Changes to a minibinder against an Azospirillum DUF3489 domain-containing protein

Target sequence: MPVYLIHDDTVTAHTTTRGLPADALLIRSEEELAASGLSLPRLTALWNALPGVLSKRFKTRASAVHGLWTGLQKLEPTPPPADDSTPAISKQAQVIVLLRREQGASLDEIVAATGWQKHTVRGAISGALRKRLGLTIESIRTDAGRVYRIVDAG

Starting binder sequence: SSFRERLRRFLMRMLRRFVRRLRRAKSPRELMDEFFKAMKELEAFQKELLRRASPEERAAIHEVVDEIDDELEDDFEELRAR

All structures and outcomes here are computed rather than measured, with each effect taken from a comparison of predicted interfaces.

Step 1. The first change is E43I, in the binder's second helix, where the glutamate rests against target H119. The result is a large predicted loss, and the starting design remains the parent. No reliable binding pose emerges. A branched, nonpolar side chain may suit this spot less than a long polar one.

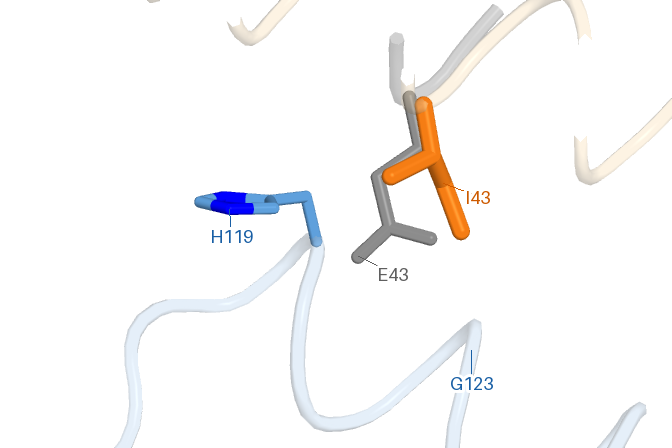
E43I laid onto the parent's pose near target H119 and G123, with the old side chain gray, the new one orange and target residues blue. Dashes in these pictures mark polar contacts in a single prediction; the discussion ignores those that don't recur across predictions.

Step 2. E43R replaces the same glutamate beside target H119. It is expected to enhance affinity greatly, and the variant becomes the parent. R43 also lies against H119, while binder E77 gains a hydrogen bond to the backbone of target S139. Arginine's flat guanidinium group may fit the histidine ring well, though the contacts alone do not explain so large an effect.

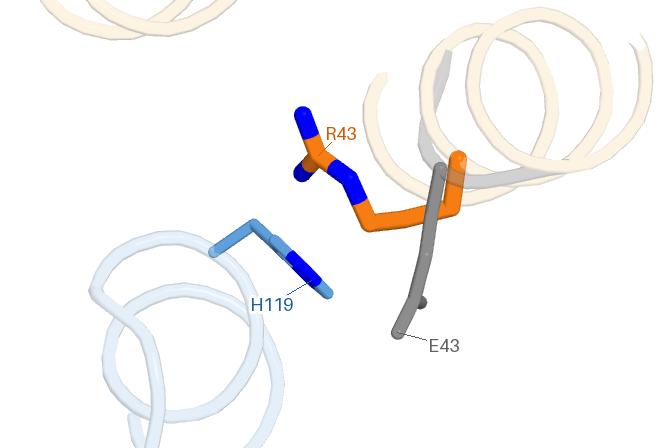
E43R beside target H119.

Step 3. R43K, E73Y and D74Q come together. Binder R43 touches target H119. In the third helix, E73 forms salt bridges with target R122, R130 and R146 and hydrogen bonds with S139 and Y148, while D74 pairs with target R141 and R146. The combination is predicted to be very harmful and is dropped. The model cannot place this binder with confidence. Removing acids from an arginine-rich surface is a plausible cause, but the changes cannot be separated here.

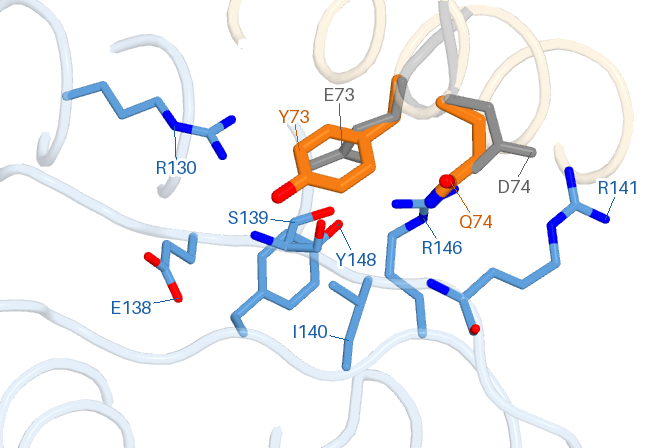
E73Y and D74Q laid onto the parent's pose near target R130, S139, R141, R146 and Y148.

Step 4. R43K alone swaps the arginine on target H119 for lysine. This is a predicted loss, so R43 stays. Lysine keeps both the contact and the positive charge, which suggests that arginine's shape or hydrogen-bonding ability matters.

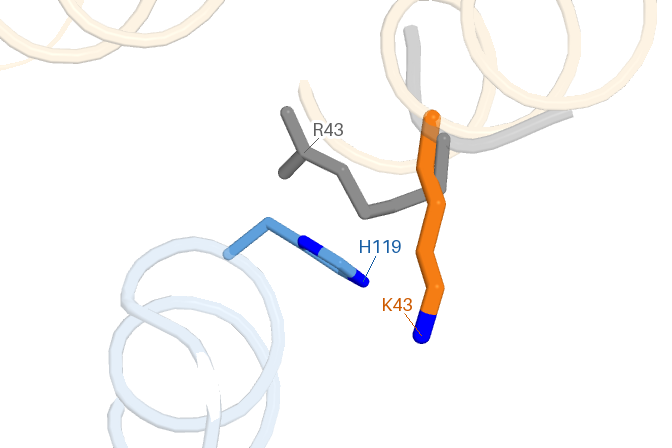
R43K beside target H119.

Step 5. E73R reverses the charge of the binder glutamate held among target R122, R130 and R146. Affinity is expected to fall sharply, and the parent is unchanged. The variant has no dependable pose, probably because repulsion replaces the salt bridges.

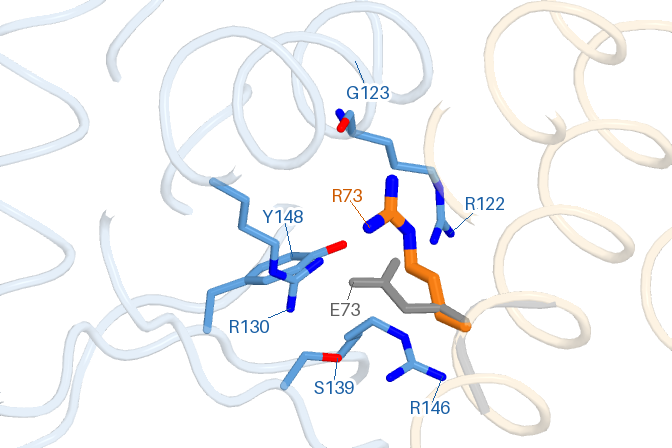
E73R laid onto the parent's pose near target R122, R130, S139, R146 and Y148.

Step 6. H62P changes a third-helix histidine that makes no consistent contact with the target. A large predicted loss follows, and H62 is kept. The binding pose becomes uncertain. Proline lacks the backbone NH that a helix needs, so it may distort the helix carrying the binder's acidic contacts.

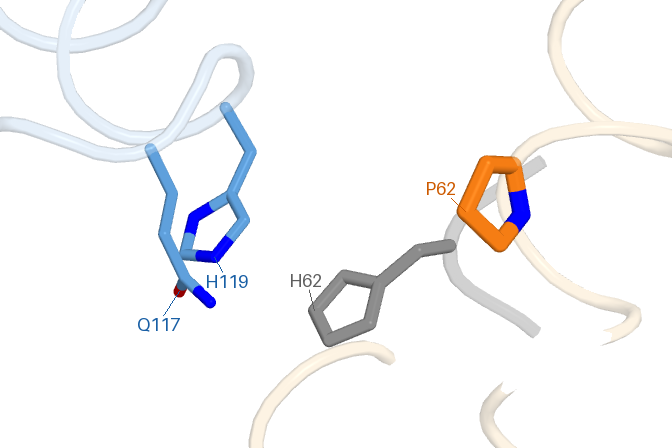
H62P laid onto the parent's pose near target Q117 and H119.

Step 7. D66S removes a third-helix aspartate that forms salt bridges with target K118 and R122. The change is predicted to be very harmful and is discarded. No convincing pose is found, likely because a small neutral serine cannot replace that charge pairing.

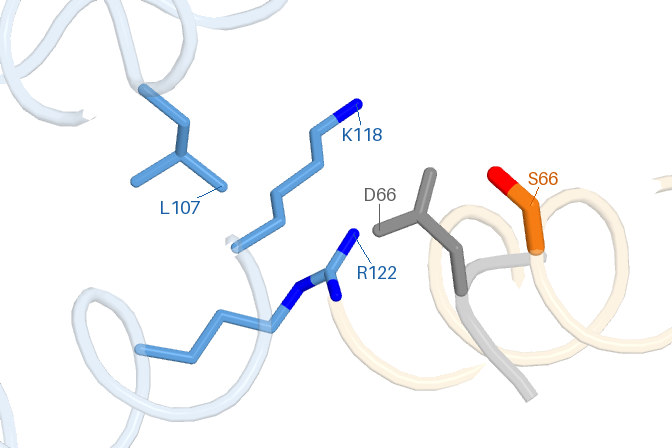
D66S near target L107, K118 and R122.

Step 8. M32W alters a second-helix methionine that leans on target R130. It is expected to reduce affinity and is not kept. Tryptophan still touches R130, but binder R80 now sits near that like-charged arginine, and binder E77 loses its hydrogen bond to the target S139 backbone. The bulky ring may disturb the fit nearby.

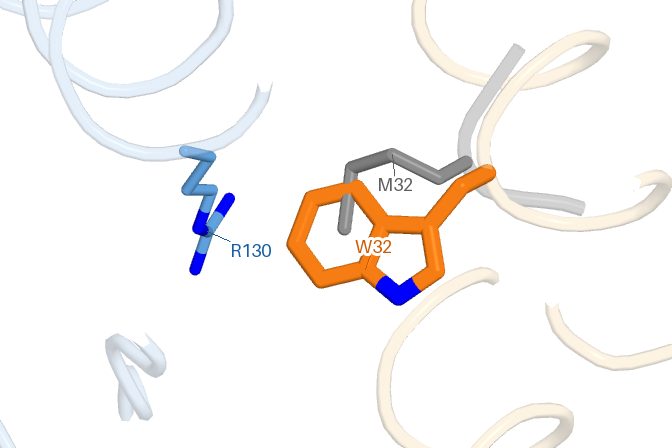
M32W beside target R130.

Step 9. F76L replaces a third-helix phenylalanine that only grazes target R130. The prediction is essentially unchanged, and the parent stays. Leucine also just brushes R130. Binder F36 gains contact with R130, while binder M32, D33 and F35 lose theirs with target R130, K131 and S126, respectively. Those contacts seem to have some room to rearrange.

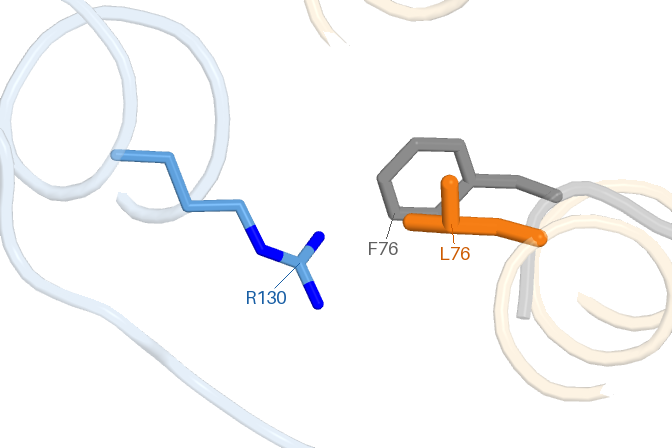
F76L near target R130.

Step 10. D70W replaces a third-helix aspartate that pairs with target R122 and R146, touches R141 and has a backbone hydrogen bond with R146. The predicted loss is large, so D70 remains. The binder no longer docks reliably. Lost charge, added bulk or both could be responsible.

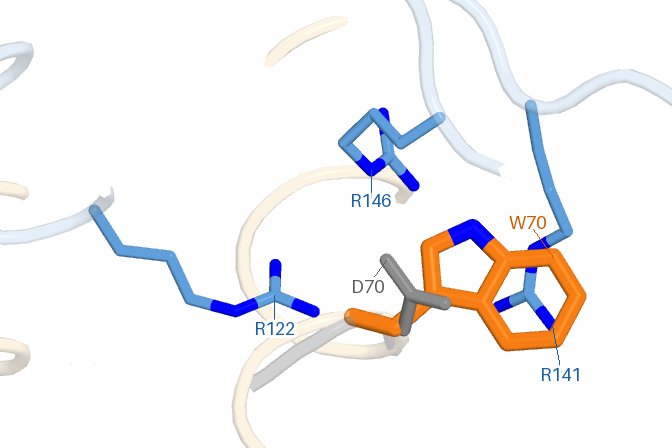
D70W laid onto the parent's pose near target R122, R141 and R146.

Step 11. This step combines D33F, R43K and D70A. In the parent, D33 forms a salt bridge with target K131, R43 meets H119, and D70 pairs with R122 and R146. The set is expected to reduce affinity greatly and is set aside. Its pose is unresolved. R43K alone has a smaller predicted cost, so losing one or both acids probably adds to it.

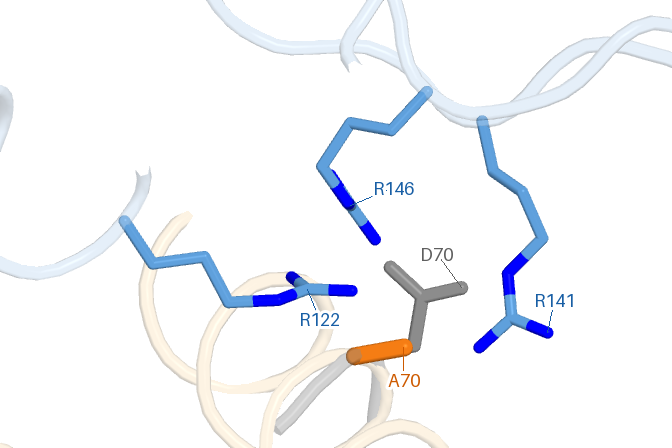
D70A laid onto the parent's pose near target R122, R141 and R146.

Step 12. F35L, E77I and R80Y are made together. Binder F35 rests on target S126, E77 pairs with R130 and hydrogen bonds to the S139 backbone, and R80 skims I137 and E138. The outcome is a predicted loss, leaving the parent in place. L35 only brushes S126 and R130, I77 keeps just a packing contact with S139, and Y80 has no lasting contact. Binder R43 gains a hydrogen bond to target H119 and E73 packs against S139, but these apparently fail to compensate.

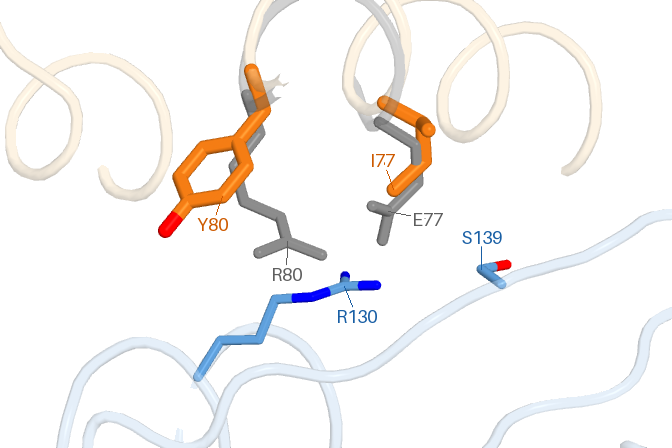
E77I and R80Y near target R130 and S139, with the old binder laid onto the new pose.

Step 13. D66Y puts tyrosine in place of the binder aspartate paired with target K118 and R122. It is predicted to be very harmful, and D66 stays. Again there is no trustworthy pose. Small and large neutral replacements both fare badly, which points to the negative charge as the feature needed.

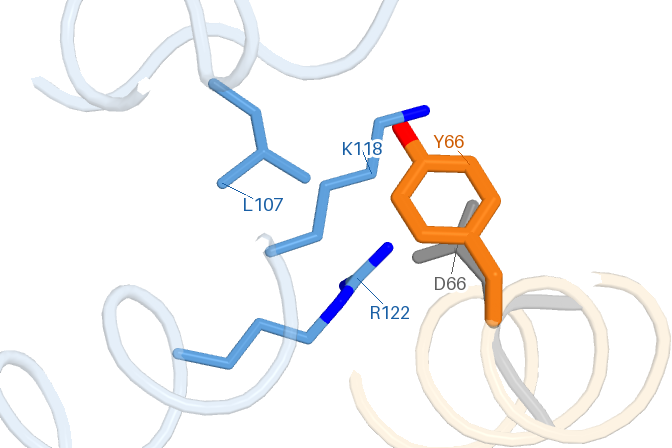
D66Y laid onto the parent's pose near target L107, K118 and R122.

Step 14. M32L returns to the binder methionine on target R130. This is a predicted gain, and the variant becomes the parent. L32 reaches both R130 and K131. Binder R43 also gains a hydrogen bond to target H119, and E73 packs against S139. Leucine may fit along the aliphatic stems of R130 and K131 without tryptophan's bulk.

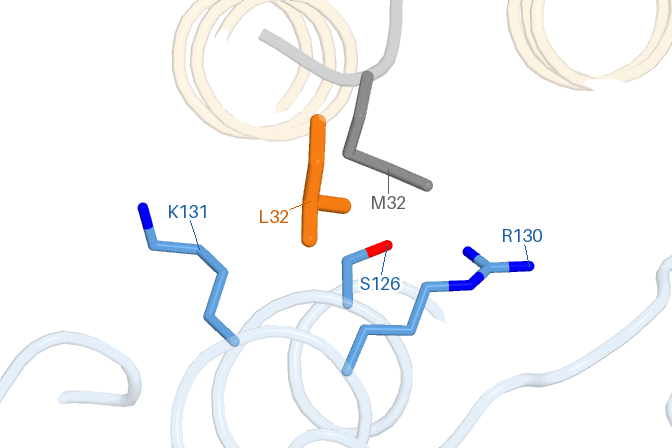
M32L near target S126, R130 and K131.

Step 15. F36Y adds a hydroxyl to the second-helix ring lying over target S126, G127 and K131. It is predicted to be harmless but no real improvement, so F36 is retained. Tyrosine covers the same residues. Binder M39 gains contact with target S126, and R43 loses its hydrogen bond to H119. The shared ring probably does the work.

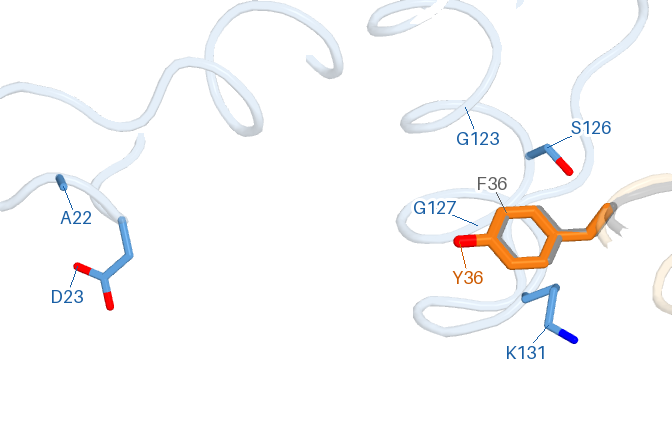
F36Y near target G123, S126, G127 and K131.

Step 16. D69L replaces a third-helix aspartate that both lies against target R122 and forms a salt bridge with it. Expected affinity hardly moves, and the parent is kept. Leucine preserves the packing without the charge. This salt bridge seems dispensable, perhaps because neighbouring binder acids also engage R122.

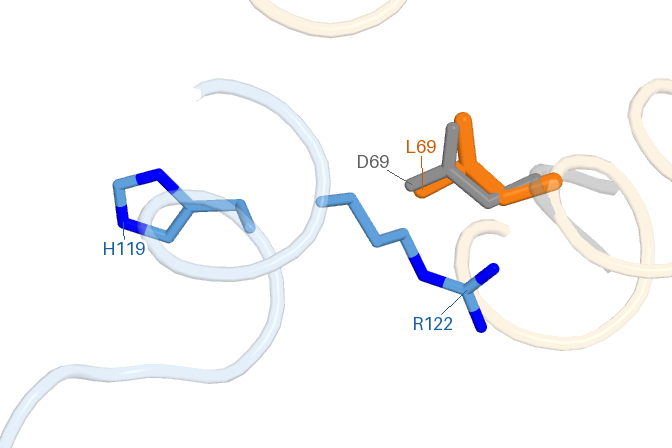
D69L near target H119 and R122.

Step 17. The changes are F35L, F76Y and A81R. Binder F35 sits on target S126, F76 grazes R130, and A81 has no regular partner. Together they give a large predicted loss and are not carried forward. The pose shifts. Y76 lies against R130 and hydrogen bonds to the target I137 backbone, but neither L35 nor R81 holds a contact. Binder L32 leaves R130 and K131, although F36, R43 and R80 gain contacts. F35L also appears in step 12, which makes it a suspect, but it is never tested alone.

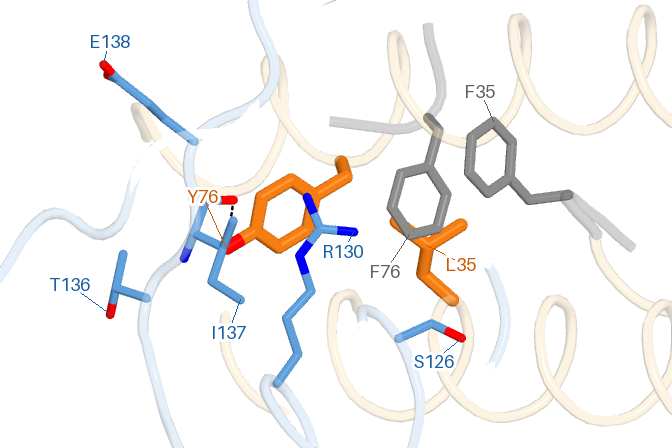
F76Y and F35L near target S126, R130, I137 and E138.

Step 18. L32N, D74E and F76Y are combined. Binder L32 touches target R130 and K131, D74 pairs with R141 and R146, and F76 grazes R130. The set is predicted to be helpful and becomes the parent. Y76 packs against R130 and hydrogen bonds to it, N32 only brushes R130, and E74 keeps the R146 salt bridge. Binder D70 loses its pairing with target R122, while E77 and R80 move close to target E138. Tyrosine may take over the hold on R130, but no single change can be credited.

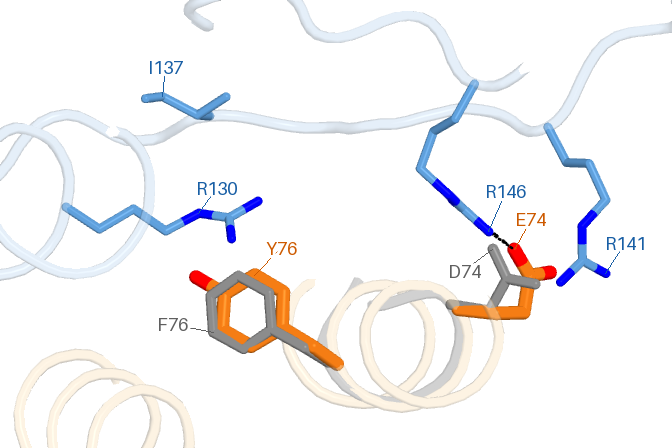
D74E and F76Y near target R130, I137, R141 and R146, with the old binder laid onto the new pose.

The best design is that of step 18. It differs from the start by M32N, E43R, D74E and F76Y, has a confidently modelled interface, and represents a large predicted gain.

Final binder sequence: SSFRERLRRFLMRMLRRFVRRLRRAKSPRELNDEFFKAMKELRAFQKELLRRASPEERAAIHEVVDEIDDELEEDYEELRAR

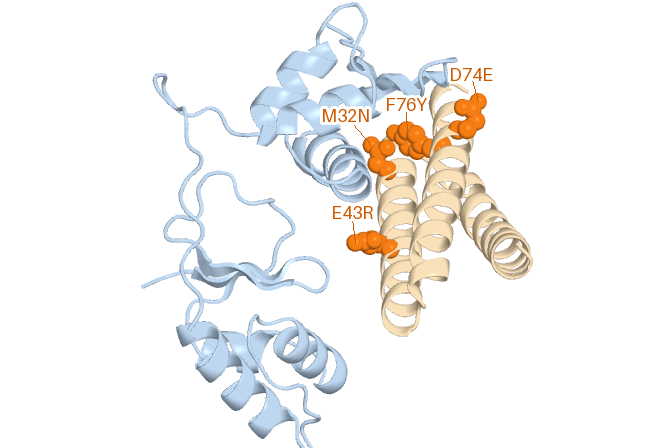
The final complex, with the target pale blue, the binder pale orange and side chains that differ from the start as orange spheres.

Against this target, the predictions favor an acidic third helix facing the basic surface. Binder D66 pairs with target K118 and R122, D70 with R141 and R146, and E73 with R130, while E71 and E74 add salt bridges to R141 and R146. The evidence for keeping an acid is strongest at binder positions 66, 70 and 73, whereas 69 tolerates leucine.

On the second helix, the predictions favor arginine at 43 against target H119. Position 36 accepts phenylalanine or tyrosine over target S126, G127 and K131, and F35 is worth keeping on indirect evidence. Near target R130, they favor a modestly sized residue at binder position 32, either leucine or, alongside E74 and Y76, asparagine. The support for Y76 is limited to that combination.

The changes to avoid, by these predictions, are neutralizing or reversing the central acids, tryptophan at 32, isoleucine or lysine at 43, and proline at 62 in the helix that presents the acids.